# Designing an antibody Fv against a UPF0235 protein

The target was the UPF0235 protein SAMN02745775_101236 from Acetobacteraceae, possibly one domain of it.

Target sequence: MNPPWRLRVDGVDLAVKAQPRAKRPAVGGLSPDGAAIRVAVAEVAEDGRANRAIGQALARVLGVAPSAVGLLQGGGSRQKVFRIAGDPAELVPKLEKLIA

Starting Fv, numbered sequentially along each chain: VH: EVQLVESGAEVKKPGASVKVSCKASGYTFTIAAMHWVRQAPGQRLEWMGWIYGNNDKTKYSQKFQDRVTITRDTSASTAYMELSSLRSEDTAIYYCARFDILYYGSSSGTNPDEKDYWGQGTLVTVSS VL: QSALTQPASVSGSPGQSITISCTGTSSDVENFRYVSWFQQHPGKAPKLMLYDVSKRPSGVSSRFSGSKSGNTASLTISGLQAEDEADYYCSSATSDLRVVFGGGTKLTVL

This is the structural model for those sequences.
């Protein structure tokens, strides 16, 4: 099965299934169709708050600066793509742990 | 819209160094690496290296690694390429570029619309 | 040196289809993970025409298509037009994420 991310020369594009207003914030696990990593945040899905919270949560678990994580698409959708700047050789092992 | 604007043309003597700047606008500078690519007159494109947008980590072509230094100033949204010990064969147009499209591998969940962005090119002439 | 080999030139007549090949010549690129193709007109910066072997950016004509078989990728231009006359470069990356360009192919439209 193909992973929910695409490797770039300068980073990784990561498919995310968002769960705003979650009681238990968390990062990890595959969506049911295997196409995304699940990210749950407490923030509401308005004014970009959930998107910023997801980006911060991804930065924390991946050990990168928050500025290295940006939303590429899906701003108003639970299915999103985030771009993570960095060396794929350092990022991929961390991403694999999130879906293990 | 996204723009990459490079510094002006330079004339240098053999043995000198040149530093070309590339100012980015229209996107968040820190989410994409900046590449440097040169092209000598009538010749092929040559990739020189890149720098990450959010830190000082670099990757260099083996051909240039002993002479090239790529740096950045995030507060100015600007990348720099410095080439030292210039020779006449270093006469070329030097491009900065954002490559969002040089992917490898397969993905089950991502397929963004991708686009490249290039500076206008900086002619560096090395002559005695 | 380039780890990607392209023919130096190809030619075709308006309305025909032509194909430009790109072959990986080192172990780092022999099993292409992806290939991008750039078009370059004289005096201009390159422009991305295809990425990830066969995907087109928005605004690129469907006359441009791509494929890969083994360690050889192909760019096909159908319905050849005068403005397609340009240099074409394939590009990929080594396993340690260095970018490589092919030597380029001059397309002439006769």
């Amino acid at each position: 099965m193909n992973p929910p991310w695409r490797l770039r020369v300068d980073g990784v594009d990561l498919a995310v299934k968002a769960q705003p207003r979650a009681k238990r914030p968390a990062v990890g696990g595959l969506s049911p169709d295997g196409a995304a990593i699940r990210v749950a945040v407490a923030e509401v899905a308005e004014d970009g708050r959930a998107n910023r919270a997801i980006g911060q949560a991804l930065a924390r678990v991946l050990g990168v600066a928050p500025s290295a994580v940006g939303l590429l698409q899906g701003g108003g959708s639970r299915q999103k793509v985030f771009r993570i700047a960095g060396d794929p050789a350092e990022l991929v092992p961390k991403l694999e742990k999130l879906i293990a | 819209e996204v723009q990459l604007v490079e510094s002006g043309a330079e004339v240098k003597k053999p043995g000198a160094s040149v530093k070309v700047s590339c100012k980015a606008s229209g996107y968040t500078f820190t989410i994409a690496a900046m590449h440097w690519v040169r092209q000598a007159p009538g010749q092929r494109l040559e990739w020189m290296g890149w720098i990450y947008g959010n830190n000082d980590k670099t990757k260099y072509s083996q051909k240039f690694q002993d002479r090239v230094t790529i740096t950045r100033d995030t507060s100015a949204s600007t990348a720099y390429m410095e080439l030292s010990s210039l020779r006449s064969e270093d006469t070329a147009i030097y491009y900065c570029a954002r490559f969002d499209i040089l992917y490898y591998g397969s993905s089950s969940g991502t397929n963004p619309d991708e686009k490249d962005y290039w500076g206008q090119g900086t002619l560096v002439t090395v002559s005695s | 040196q380039s780890a990607l080999t392209q023919p130096a030139s190809v030619s075709g007549s308006p309305g025909q289809s032509i194909t430009i090949s790109c072959t990986g010549t080192s172990s780092d690129v022999e099993n292409f993970r992806y290939v991008s193709w750039f078009q370059q007109h004289p005096g201009k910066a390159p422009k991305l025409m295809l990425y990830d072997v066969s995907k087109r950016p928005s605004g690129v004509s469907s006359r441009f298509s791509g494929s890969k078989s083994g360690n050889t990728a192909s760019l096909t231009i159908s319905g050849l037009q005068a403005e397609d006359e340009a240099d074409y470069y394939c590009s990929s990356a080594t396993s340690d994420l260095r970018v490589v360009f092919g030597g380029g192919t001059k397309l002439t439209v006769l």

All structures and binding outcomes here were computed, and none was measured experimentally.

## 1. Light-chain Y34→W and Y51→L

The first mutant changed light-chain Y34 in CDR-L1 and Y51 in the framework, whose contacts were unknown because the starting Fv had no reliable placement on the target. Predicted binding was essentially unchanged. The placement stayed uncertain, and neither substitution was kept.

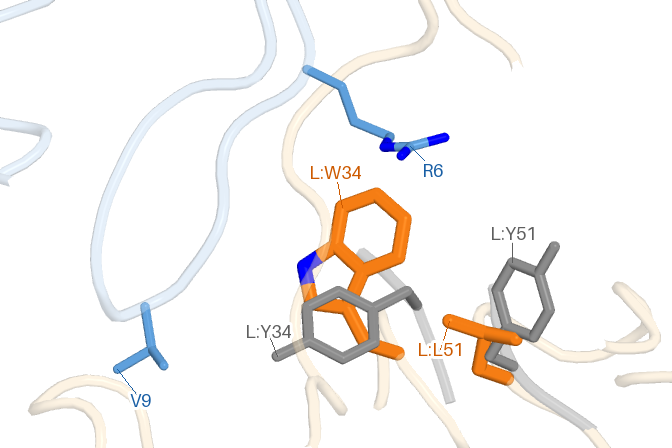
Light-chain Y34→W and Y51→L with target R6 and V9, showing old side chains in gray, new ones in orange and target residues in blue. Each close-up shows one of several predicted models, with close polar atoms joined by dashes; the discussion ignores those that don't recur across predictions.

## 2. Heavy-chain A33→S

This substitution added a hydroxyl to heavy-chain A33 in CDR-H1, another residue without assignable contacts. It seemed not to matter for modelled binding. With no trustworthy complex to interpret, the starting design stood.

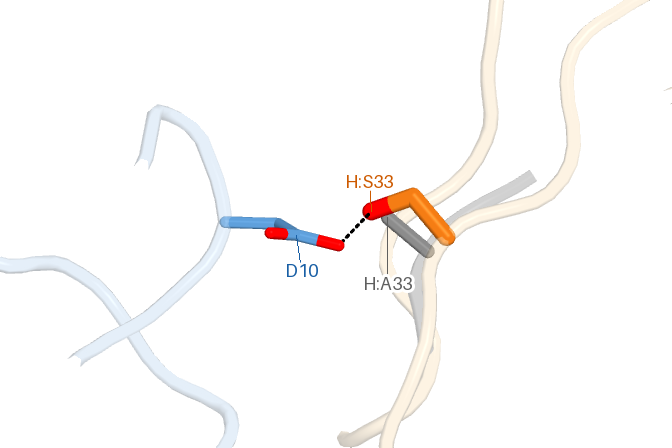
Heavy-chain A33→S with target D10.

## 3. Heavy-chain I31→L and P112→V

Heavy-chain I31 in CDR-H1 and P112 in CDR-H3 likewise had no defined partners. The double mutant was predicted to grip the target more firmly and became the best design so far.

A credible complex now emerged, with heavy-chain L31 against target A68, V69 and G70, and heavy-chain V112 against target L72 and V81. Both aliphatic side chains suited these nonpolar patches, though their contributions could not be separated.

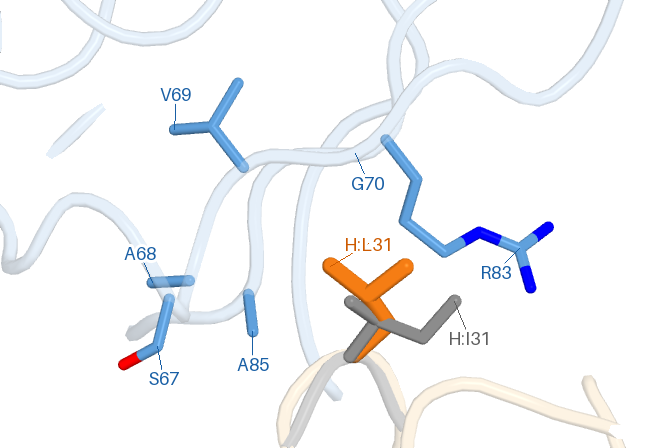
Heavy-chain I31→L with target A68, V69, G70 and R83.

## 4. Light-chain Y51→A

Light-chain Y51, in the framework, had no persistent contact with the target. Trimming it produced a gain in predicted binding, and the substitution was kept.

The alanine made no steady contact either, so the effect was probably indirect. Heavy-chain W50 came to rest on target D10, and heavy-chain E114 no longer sat near the similarly charged target D13. Leucine here had not helped in the first mutant, albeit in a different background.

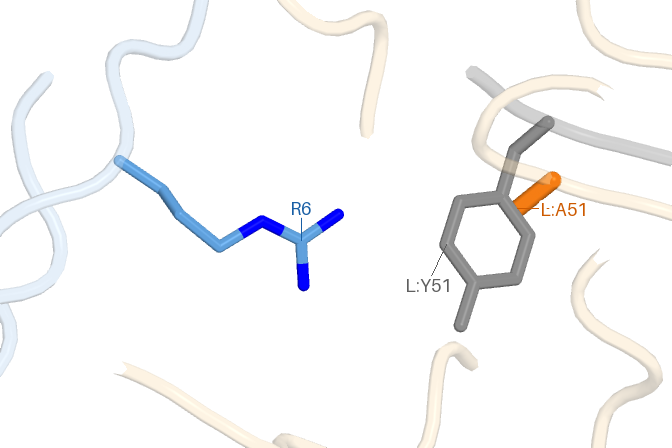
Light-chain Y51→A with target R6.

## 5. Heavy-chain A32→Y and Y52→Q

Heavy-chain A32 in CDR-H1 only grazed target D10, while heavy-chain Y52 in CDR-H2 lay against target D10, G86 and D87. The modelled complex was likely much tighter than with the best design so far, and both substitutions were carried forward.

Heavy-chain Y32 reached target R83, and heavy-chain Q52 hydrogen-bonded to the backbone of target D10. Heavy-chain K57 also gained a salt bridge to target D87, and an unfavorable approach of heavy-chain R98 to target R83 disappeared. An aromatic ring on arginine and an amide in an acidic loop both made chemical sense, but neither was tested alone.

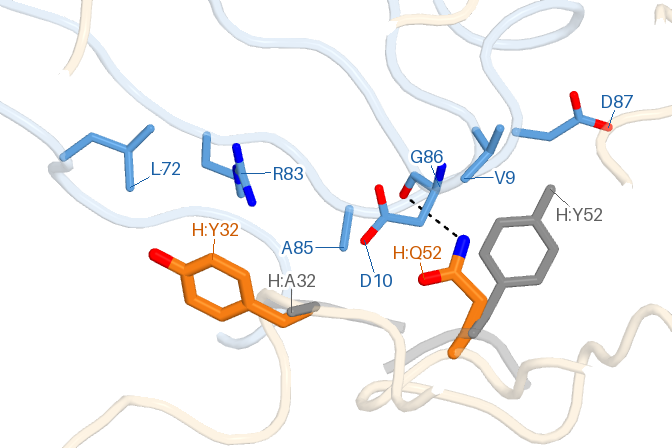
Heavy-chain A32→Y and Y52→Q with target D10, R83, G86 and D87.

## 6. Heavy-chain L31→Y and D100→E

Heavy-chain L31 rested on target A68, V69, G70 and R83. Heavy-chain D100, in CDR-H3, formed salt bridges with target R8 and R83. Together the substitutions loosened predicted binding and were discarded.

The glutamate preserved those salt bridges, but the tyrosine retained only target G70. Hydrogen bonds from heavy-chain Y104 to target L7 and heavy-chain N111 to target Q73 also vanished. The ring may have fitted poorly, although the longer acid could also have displaced CDR-H3.

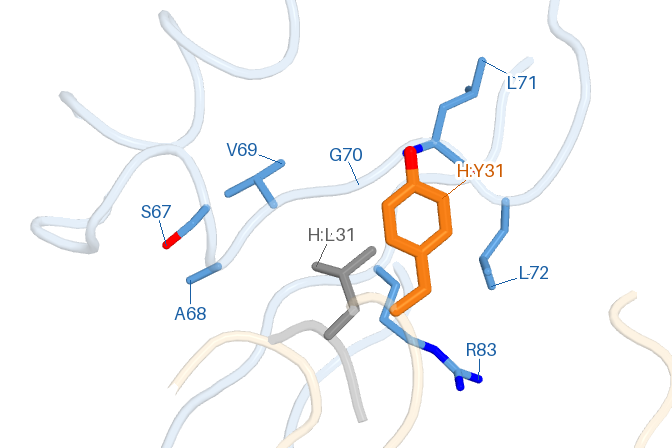
Heavy-chain L31→Y with target A68, V69, G70 and R83.

## 7. Heavy-chain L31→I

Heavy-chain L31, on the same target patch, was returned to isoleucine. Computed binding showed no real change, and leucine stayed.

Isoleucine missed target A68 but covered V69, G70 and R83. Either isomer apparently served, suggesting that heavy-chain P112→V mattered more in the third mutant.

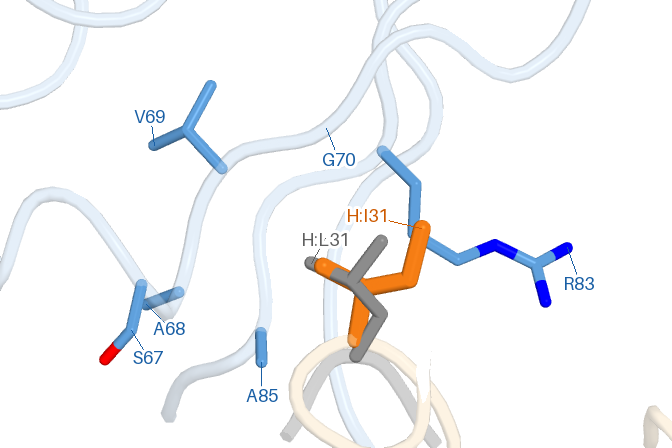
Heavy-chain L31→I with target A68, V69, G70 and R83.

## 8. Heavy-chain G109→F

Heavy-chain G109 in CDR-H3 only brushed target A15, A35 and V81. Phenylalanine seemed to help predicted binding, and this mutant became the best design so far.

The ring nestled among target P4, W5, R6, D13, A15 and V81, presumably burying surface that glycine had left open. Heavy-chain S107 gained a hydrogen bond to the backbone of target W5, although heavy-chain T110 lost its packing on target R6 and L14.

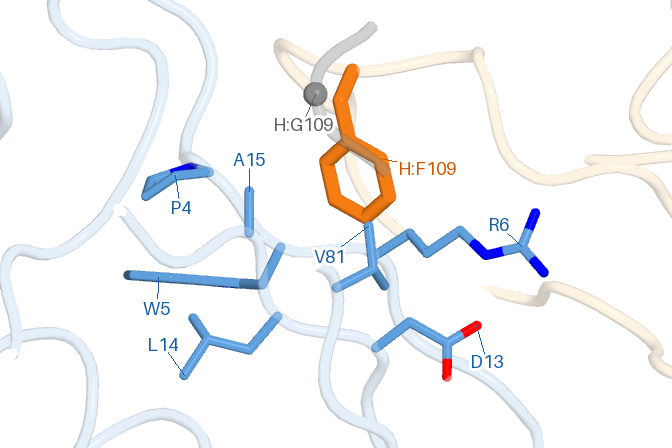
Heavy-chain G109→F with target P4, W5, R6, D13, A15 and V81.

## 9. Heavy-chain K57→P and Y103→T

Heavy-chain K57 in CDR-H2 formed a salt bridge with target D87. Heavy-chain Y103 in CDR-H3 paired its backbone with target L7 and lay against target L7, R8 and P88. The mutant was expected to hold the target less firmly and was dropped.

Proline gave up the salt bridge. Threonine kept the backbone pairing and touched target V9, but lost R8 and P88. Either loss could have accounted for the decline.

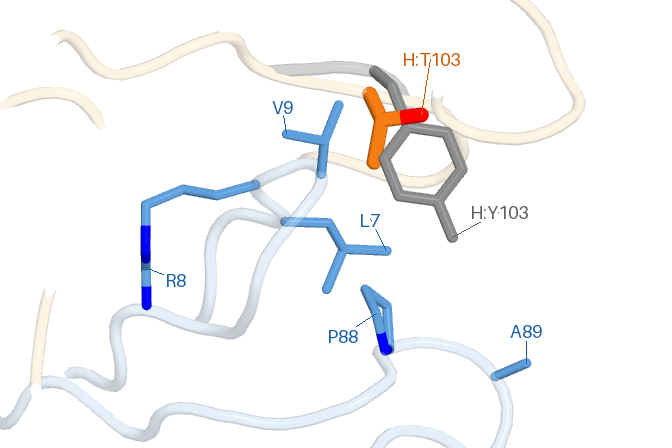
Heavy-chain Y103→T with target L7, R8, V9 and P88.

## 10. Heavy-chain Q52→I and L102→P

Heavy-chain Q52 hydrogen-bonded to the backbone of target D10, and heavy-chain L102 in CDR-H3 leaned on target R6. Replacing both produced a large loss in predicted binding, so neither substitution was retained.

Isoleucine touched target D10 and G86 but could not supply the hydrogen bond, while proline scarcely reached target L7 and R8. Heavy-chain D100 also exchanged its salt bridge with target R6 for one with R8.

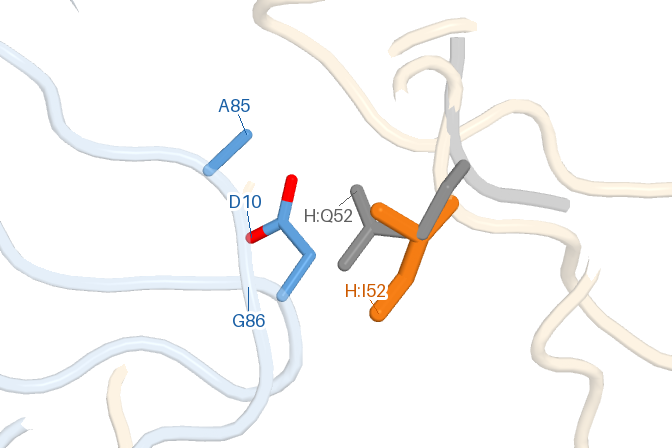
Heavy-chain Q52→I with target D10, A85 and G86.

## 11. Heavy-chain L102→P

Here only heavy-chain L102, the residue on target R6, was replaced. The modelled complex was likely looser than with the best design so far, and leucine was retained.

Proline made only glancing contacts, and heavy-chain V112 also left target R6. Lost packing or a constrained backbone could have been responsible. The decline was smaller than in the preceding mutant, implying that heavy-chain Q52→I had carried its own cost.

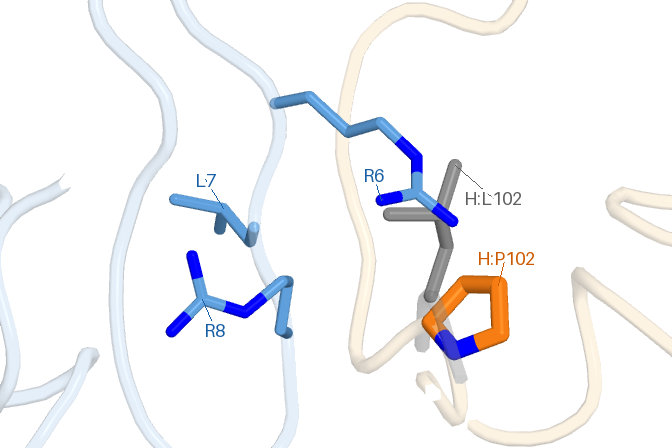
Heavy-chain L102→P with target R6, L7 and R8.

## 12. Heavy-chain Y104→E

Heavy-chain Y104 in CDR-H3 was by now only marginally in contact with target L7. The substitution preserved predicted binding and was not adopted.

Glutamate packed against target L7 and paired with its backbone, while heavy-chain S107 lost its hydrogen bond to target W5. These changes may have cancelled, and the aromatic ring appeared dispensable.

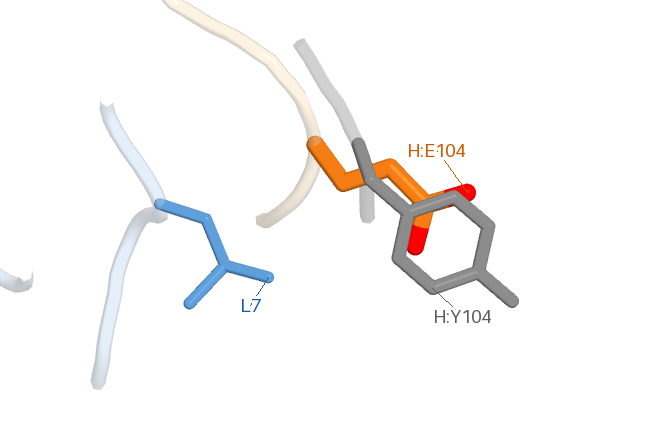
Heavy-chain Y104→E with target L7.

## 13. Heavy-chain L31→S and V112→Y

Heavy-chain L31 covered target A68, V69, G70 and R83, and heavy-chain V112 touched target R6 and L72. Predicted binding fell sharply, and the mutant was rejected.

The Fv shifted on the target, leaving serine just skimming target R8 and D10 and tyrosine without a stable partner. Heavy-chain T30 lost target S67, and heavy-chain Y32 lost target R83. The two aliphatic residues may have anchored the orientation, but the blame could not be divided.

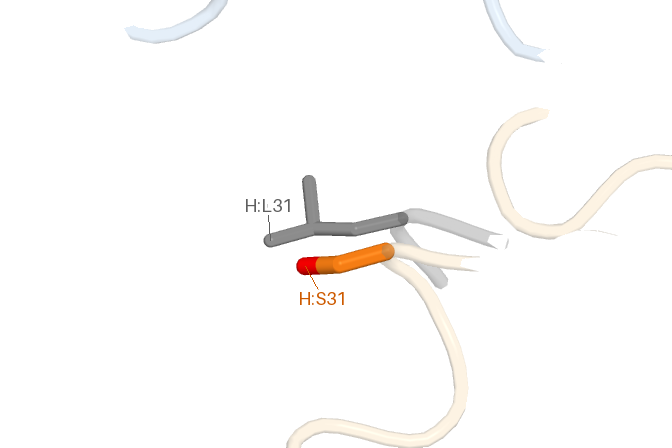
Heavy-chain L31→S, with the old binder superimposed on the new pose and no target residue near enough to draw.

## 14. Heavy-chain G53→P, Y104→E and F109→L, and light-chain L97→R

Heavy-chain G53 in CDR-H2 had no lasting contact, heavy-chain Y104 grazed target L7, and heavy-chain F109 occupied the patch around target R6 and V81. Light-chain L97 in CDR-L3 rested on target V9. The combination seemed to help modelled binding, and all four substitutions were kept.

Light-chain R97 packed against target V9 and P88, hydrogen-bonded to the V9 backbone and formed a salt bridge with target D87. Heavy-chain L109 covered target R6, D13, L14 and V81, whereas the proline and glutamate contributed little direct contact. The arginine offered a plausible explanation, but it was never isolated.

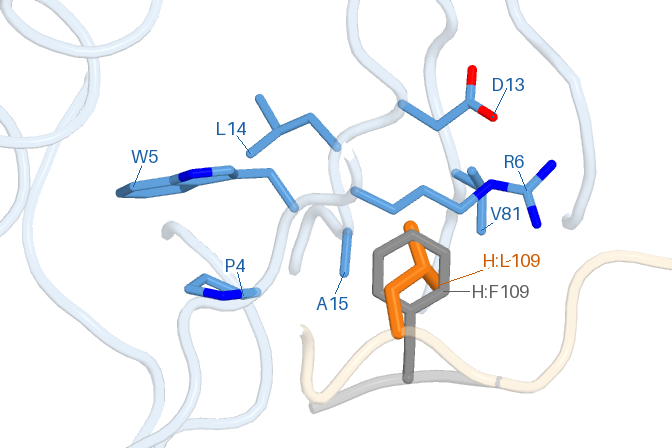
Heavy-chain F109→L with target R6, D13, L14 and V81.

## 15. Heavy-chain L31→F, N54→I and L109→Q, and light-chain A93→V

Heavy-chain L31 now touched only target G70, heavy-chain N54 in CDR-H2 hydrogen-bonded to target S67, and heavy-chain L109 lay on the target V81 patch. Light-chain A93 in CDR-L3 brushed target V9. This mutant was predicted to grip far less firmly and was discarded.

Phenylalanine added packing on target A68 and V69, and valine on target V9. However, isoleucine forfeited the bonds to target S67, and glutamine all but left its patch. Those losses probably outweighed the gains, though no single substitution could be blamed.

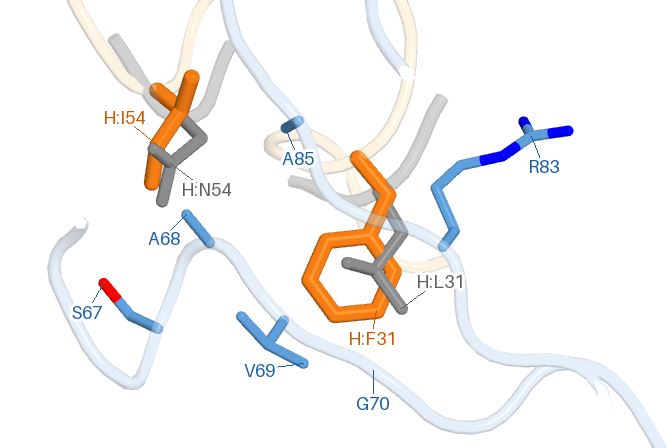
Heavy-chain L31→F and N54→I with target S67, A68, V69, G70 and A85.

## What the target wants from a binder

The best design overall was the fourteenth mutant, with a confidently modelled interface and far better predicted binding than the start. It carried heavy-chain I31→L, A32→Y, Y52→Q, G53→P, Y104→E, G109→L and P112→V, plus light-chain Y51→A and L97→R.

Final sequences: VH: EVQLVESGAEVKKPGASVKVSCKASGYTFTLYAMHWVRQAPGQRLEWMGWIQPNNDKTKYSQKFQDRVTITRDTSASTAYMELSSLRSEDTAIYYCARFDILYEGSSSLTNVDEKDYWGQGTLVTVSS VL: QSALTQPASVSGSPGQSITISCTGTSSDVENFRYVSWFQQHPGKAPKLMLADVSKRPSGVSSRFSGSKSGNTASLTISGLQAEDEADYYCSSATSDRRVVFGGGTKLTVL

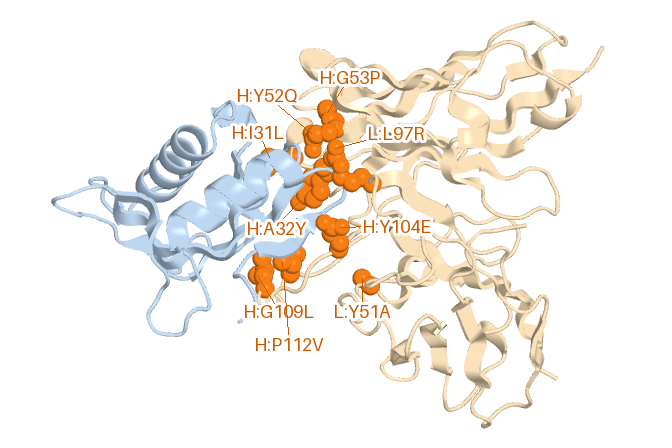
The final complex, with the target in pale blue, the binder in pale orange and side chains differing from the start as orange spheres.

The predictions favored a CDR-H3 laid along target L7 to V9, with backbone pairing from heavy-chain I101 and Y103 and packing from heavy-chain L102 and Y103. They favored a sizeable hydrophobic side chain at heavy-chain 109, and aliphatic ones at heavy-chain 31 and 112. Heavy-chain Y32 covered target L72 and R83.

Polar contacts completed the model. Amides at heavy-chain 52 and 54 bonded to target D10 and S67. Heavy-chain D100 and E114 and light-chain D52 met target R6, with D100 also reaching target R83, while light-chain R97 paired with target D87. Away from direct contact, alanine was preferred over tyrosine at light-chain 51.

The clearest thing to avoid was proline at heavy-chain 102. On evidence from combined substitutions, the predictions also disfavored replacing the CDR-H2 amides with isoleucine, shrinking heavy-chain Y103, making heavy-chain 109 polar, or straying from aliphatic residues at heavy-chain 31 and 112.